# Side-chain swaps in a minibinder against a DUF7674 protein

The target was a DUF7674 domain-containing protein from Hyphomicrobiales.

Target sequence: MISKNDMFDPMLAACPTFVPAWRAFLNHWEDSKEGLPYYLALQDLAHHLVEQLHAGETKHFEVVFDVVERWHCEGDQYVKEAATIGLLEGIQNVSLNRGIDPRRFEFWLKSESKRWWETLNRFWNGEDIPN

Starting binder: DDDDDFFQKLILKRAMRFLREKRLKLEEDDDDDNDDLIETADELYDFAEDLLDALDSGDDVDDEALRVFRIQWRTFRRAV

Every structure and outcome here was predicted by computer rather than measured.

## 1. R67A and R70E

Checked in silico, R67A with R70E looked like a downgrade and was dropped. On binder helix 3, R67 had no stable partner, while R70 lay against target F123 and W124 and formed a salt bridge with E127. The variant could not be placed reliably, so repulsion from target E127 was only a plausible explanation.

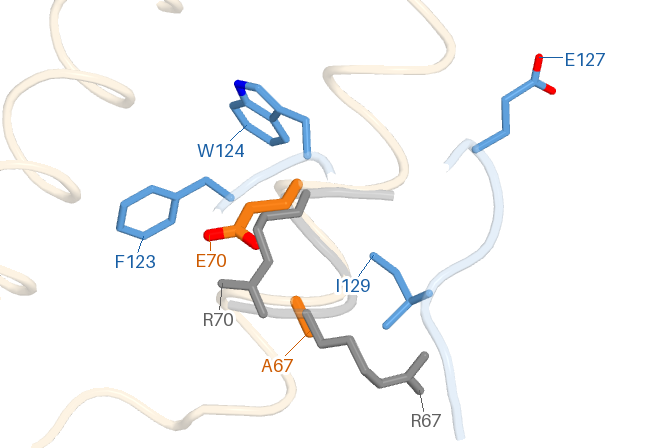
R70E and R67A with target F123, W124 and E127, showing old side chains in gray, new ones in orange and target residues in blue. Here and below, any dashes link polar atoms that lie close in one sampled model; only those that persist from model to model count as bonds in the text.

## 2. E21K and R74F

The E21K/R74F mutant looked like a step backward in the prediction and was discarded. Binder E21, on helix 1, had touched target P37, Y39 and L40 and hydrogen-bonded to the Y39 backbone. Binder R74, on helix 3, had bonded to target N93 and touched W124. The variant's position was too uncertain to read new contacts.

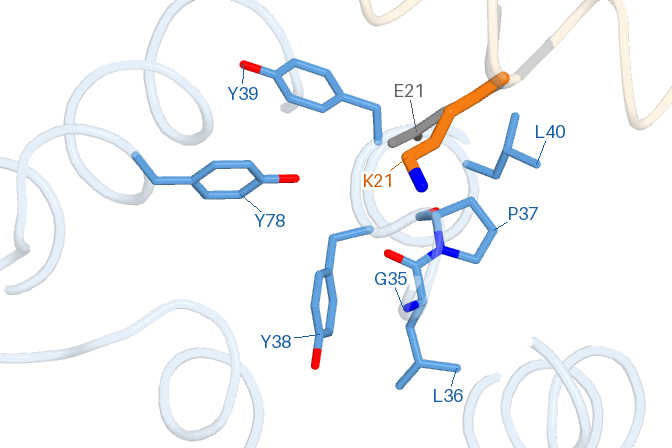
E21K, overlaid on the earlier design's pose, with target P37, Y39 and L40.

## 3. R70K and R78E

Predicted binding of R70K/R78E paralleled the working design, which stayed unchanged. Binder K70 kept touching target F123 and W124, trading the E127 salt bridge for a hydrogen bond to the F123 backbone. On helix 3, binder R78 had reached target N93, L96 and N97, whereas E78 merely touched N97, suggesting that arginine's hydrogen bonds were dispensable here.

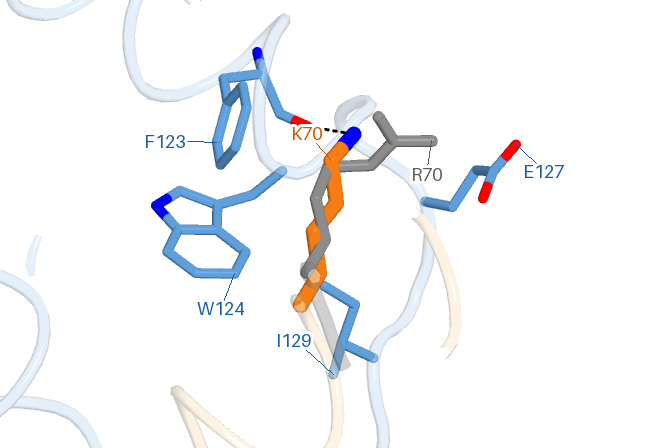
R70K with target F123, W124 and E127.

## 4. E21Q and R74F

The E21Q/R74F variant was predicted to engage about as strongly as the working design and was not kept. Binder Q21 hydrogen-bonded to target Y78 and the Y38 and Y39 backbone, while binder F74 kept target W124 but lost N93. Only position 21 differed from round 2, so glutamine outperformed lysine, perhaps because it can accept hydrogen bonds, as glutamate can.

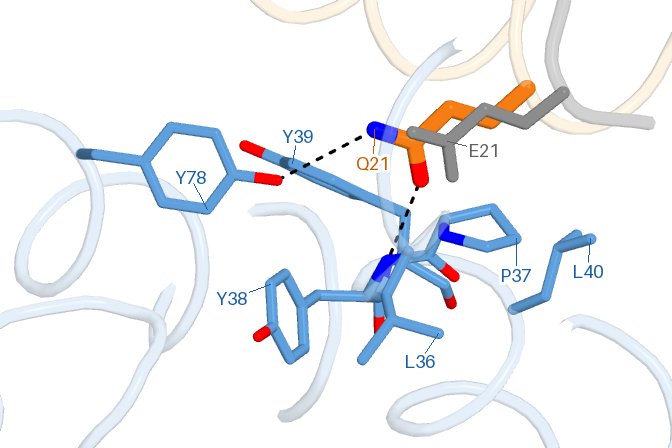
E21Q with target Y38, Y39 and Y78.

## 5. Q8L and R70K

In silico, Q8L with R70K looked like a wash and was set aside. On helix 1, binder L8 rested against target F123, which Q8 had only grazed, and binder K70 behaved as in round 3. Binder R77 lost its salt bridge to target E89, possibly offsetting the added packing.

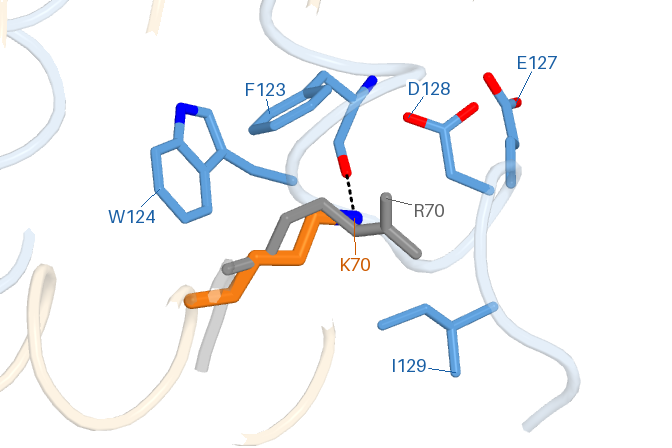
R70K beside target F123, W124 and E127.

## 6. F69L and R77L

Honestly, the modelled F69L/R77L mutant looked no different, and neither helix 3 swap was retained. Binder position 69 had no lasting contact either way. Binder L77 touched target N93, replacing arginine's hydrogen bond to Q43 and salt bridge with E89, so those polar links seemed nonessential.

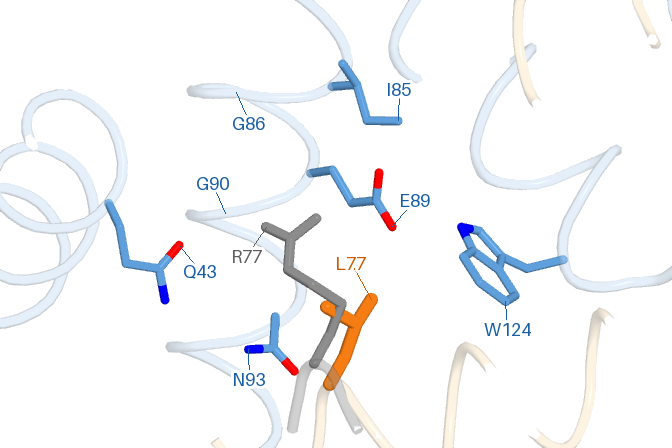
R77L with target Q43, E89 and N93.

## 7. E21F and R78Y

Computed binding of E21F/R78Y matched the working design, which stood. Binder F21 lost the backbone hydrogen bond but spread across target W29, E34, P37 and L40, so aromatic packing may have compensated. Binder Y78 touched only target N97.

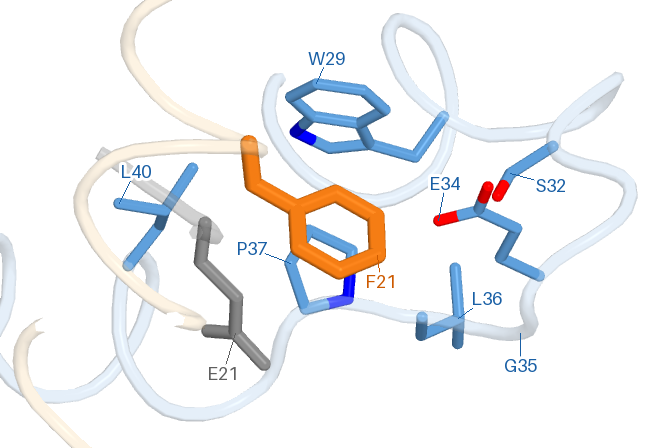
E21F with target W29, E34, P37 and L40.

## 8. L10F and R14L

The L10F/R14L variant was expected to bind about as strongly as the working design and was passed over. On helix 1, binder F10 kept target E81 and added W116. Binder L14 still touched target E81 and I85 but lost arginine's Y39 contact and E81 salt bridge. Binder R17 took over that bridge, perhaps cushioning the loss.

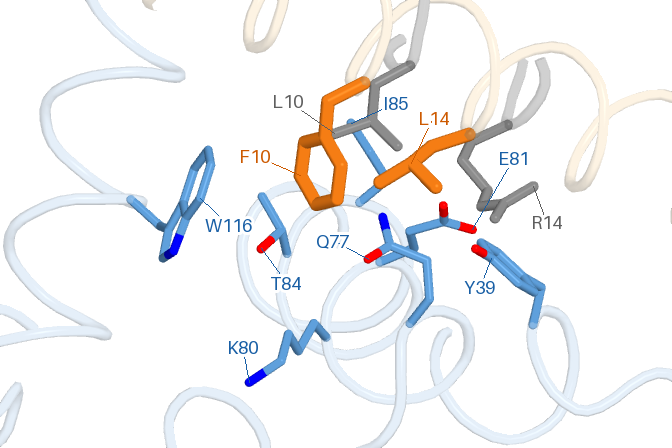
R14L and L10F with target Y39, E81, I85 and W116.

## 9. R14V and R77K

Checked in silico, R14V with R77K looked like a large upgrade and became the working design. Binder V14 sat against target Y39 and I85, while binder K13 and R17 both formed salt bridges with target E81. Binder K77 exchanged links to target Q43 and E89 for a hydrogen bond to the I85 backbone.

Unlike leucine, valine preserved the target Y39 contact, so a compact nonpolar group may have suited this spot. Neither swap was tested alone, however.

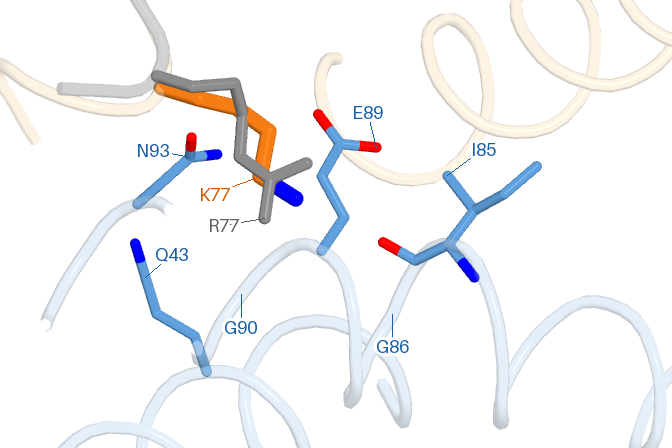
R77K with target Q43, I85 and E89.

## 10. E28K and A48S

The E28K/A48S mutant looked like an improvement in the prediction, and both swaps were carried forward. On helix 1, binder E28 had hydrogen-bonded to target H28 and touched W29. Lysine lay against both rings, which may have suited its long hydrocarbon stem. Binder position 48, on helix 2, had no persistent target contact, though an indirect effect remained possible.

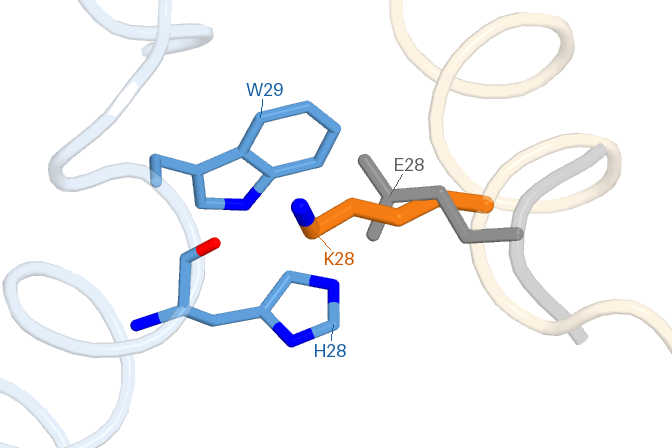
E28K with target H28 and W29.

## 11. E21H and R78Y

Predicted binding of E21H/R78Y fell far below the working design, and the pair was rejected. Binder E21 had by now bonded to the backbone of target Y39 and L40; H21 kept only the Y39 bond. Binder Y78 touched target N93 and N97 without arginine's hydrogen bond, and binder F69 lost target F123. These losses may have added up, although R78Y had been tolerated in round 7.

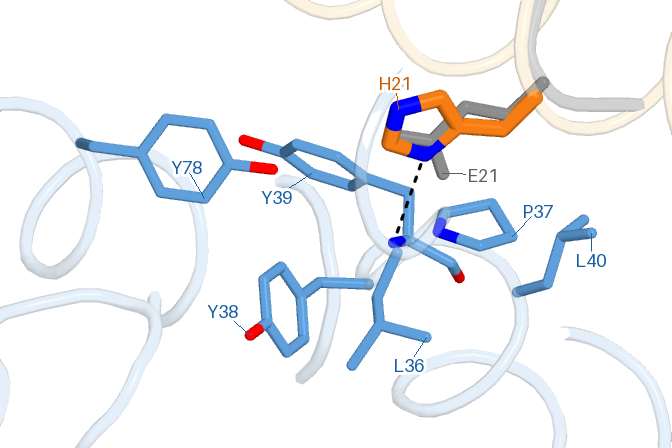
E21H with target P37, Y39 and L40.

## 12. E21Q and R74F

The E21Q/R74F variant was predicted to engage less strongly than the working design and was dropped. Binder Q21 lost the backbone bond to target L40. Binder F74 touched target N93, L96 and W124 but forfeited the N93 hydrogen bond and a salt bridge with E89. This pair had been neutral in round 4, perhaps because the L40 and E89 links were not yet there to lose.

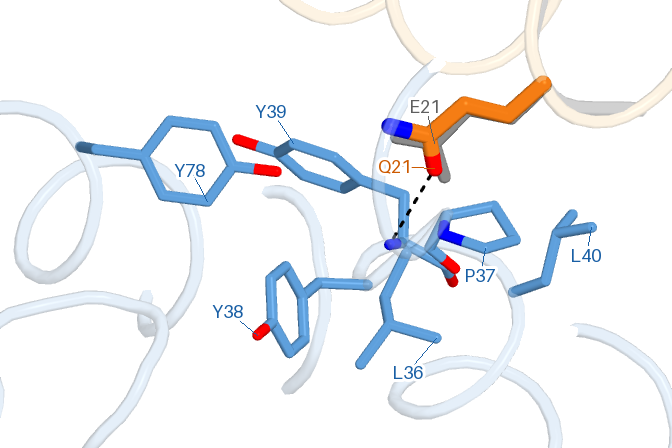
E21Q beside target P37, Y39 and L40.

## 13. K28P and R78M

In silico, K28P with R78M looked like a severe downgrade and was discarded. Binder P28 lost target H28 and W29, and proline, lacking a backbone amide hydrogen, may also have disturbed helix 1. Binder M78 touched target N93 and N97 but gave up the N97 hydrogen bond. Either swap could have contributed.

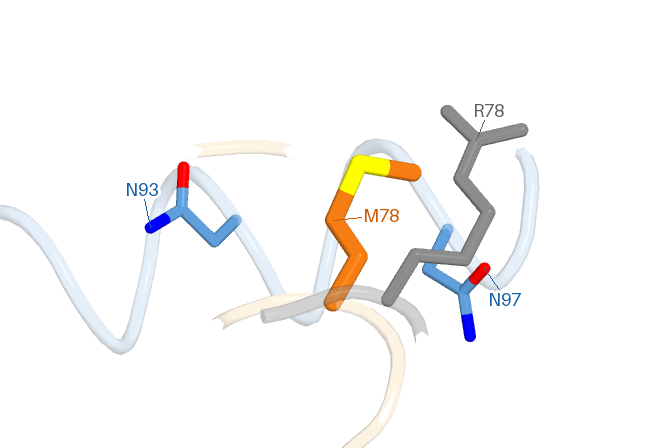
R78M with target N93 and N97.

## 14. L12F and L24K

Honestly, the modelled L12F/L24K mutant looked like an improvement, and both helix 1 swaps joined the working design. Binder L24 had touched target W29, whereas K24 formed a salt bridge with E34 in a target loop. That charge pairing was a plausible cause, but binder position 12, without a regular partner before or after, could have acted indirectly.

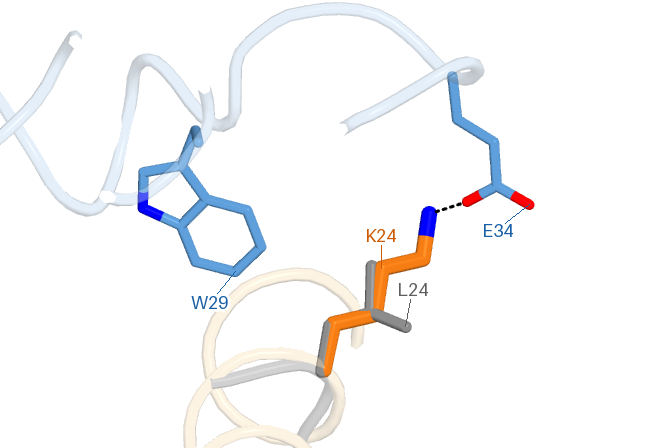
L24K with target W29 and E34.

## 15. D1N and F18Y

Computed binding of D1N/F18Y paralleled the working design, so neither swap was adopted. The binder's first residue, in a loop, found no stable partner in either form. On helix 1, binder Y18 kept target Y39 and L40 but lost Q43, and its added hydroxyl brought no evident benefit.

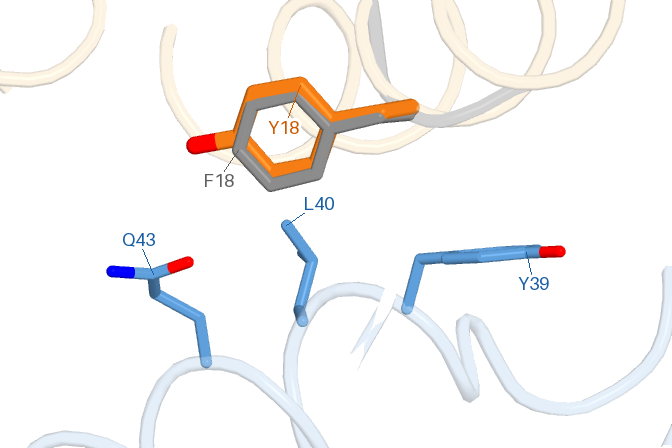
F18Y with target Y39, L40 and Q43.

## 16. F6Y and L10H

The F6Y/L10H variant was predicted to engage about as strongly as the working design and was not kept. On helix 1, binder F6 had only brushed target W116, while Y6 hydrogen-bonded to target Q77. Binder H10 touched target Q77 and bonded to E81 but lost leucine's I85 contact. New polar bonds may have merely balanced lost nonpolar packing.

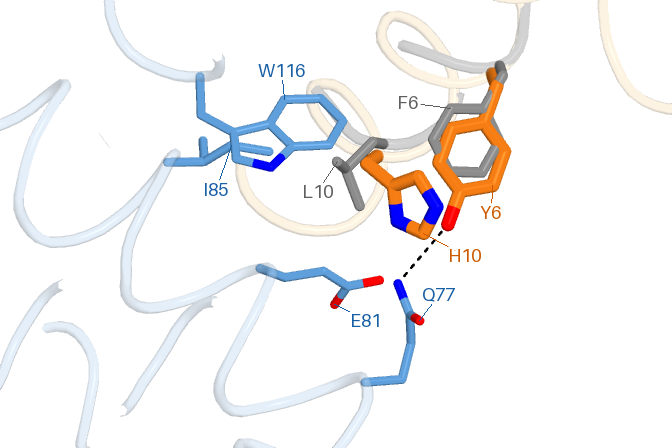
L10H and F6Y with target Q77, E81, I85 and W116.

## What this target wants from a binder

The best design came from round 14 and carried L12F, R14V, L24K, E28K, A48S and R77K. It was predicted to bind far better than the start, with a confidently modelled interface.

Final binder: DDDDDFFQKLIFKVAMRFLREKRKKLEKDDDDDNDDLIETADELYDFSEDLLDALDSGDDVDDEALRVFRIQWRTFKRAV

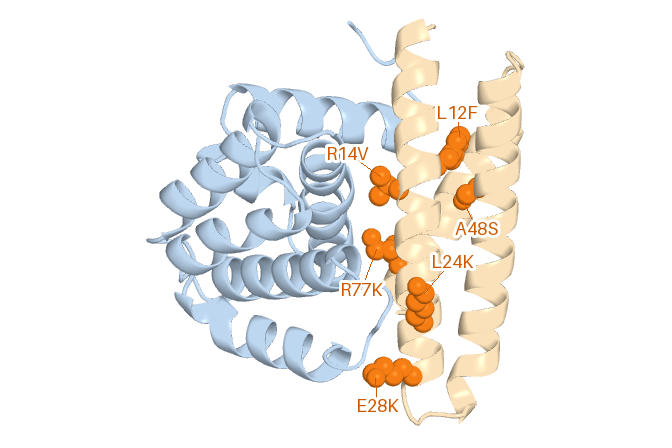
The whole final complex, with the target pale blue, the binder pale orange and side chains changed from the start as orange spheres.

The predictions favored a nonpolar stripe on binder helix 1 (F7, L10, I11, a compact V14 and F18) covering target Y39, L40, I85, W116 and F123. Around it they favored charged side chains: binder R17 and K24 paired with target E81 and E34, binder K28 against target H28 and W29, and binder E21 bonded to the backbone of target Y39 and L40.

On helix 3, they favored bulky binder residues (L66, F69, R70 and W73) over target F123 and W124, with basic binder R74, K77 and R78 reaching target N93, E89 and N97, respectively.

They disfavored variants with charge reversals at binder 21 or 70, proline at 28 or, once the interface had improved, replacement of E21 together with R74 or R78. Because swaps came in pairs, most of these single-position preferences remained inferences.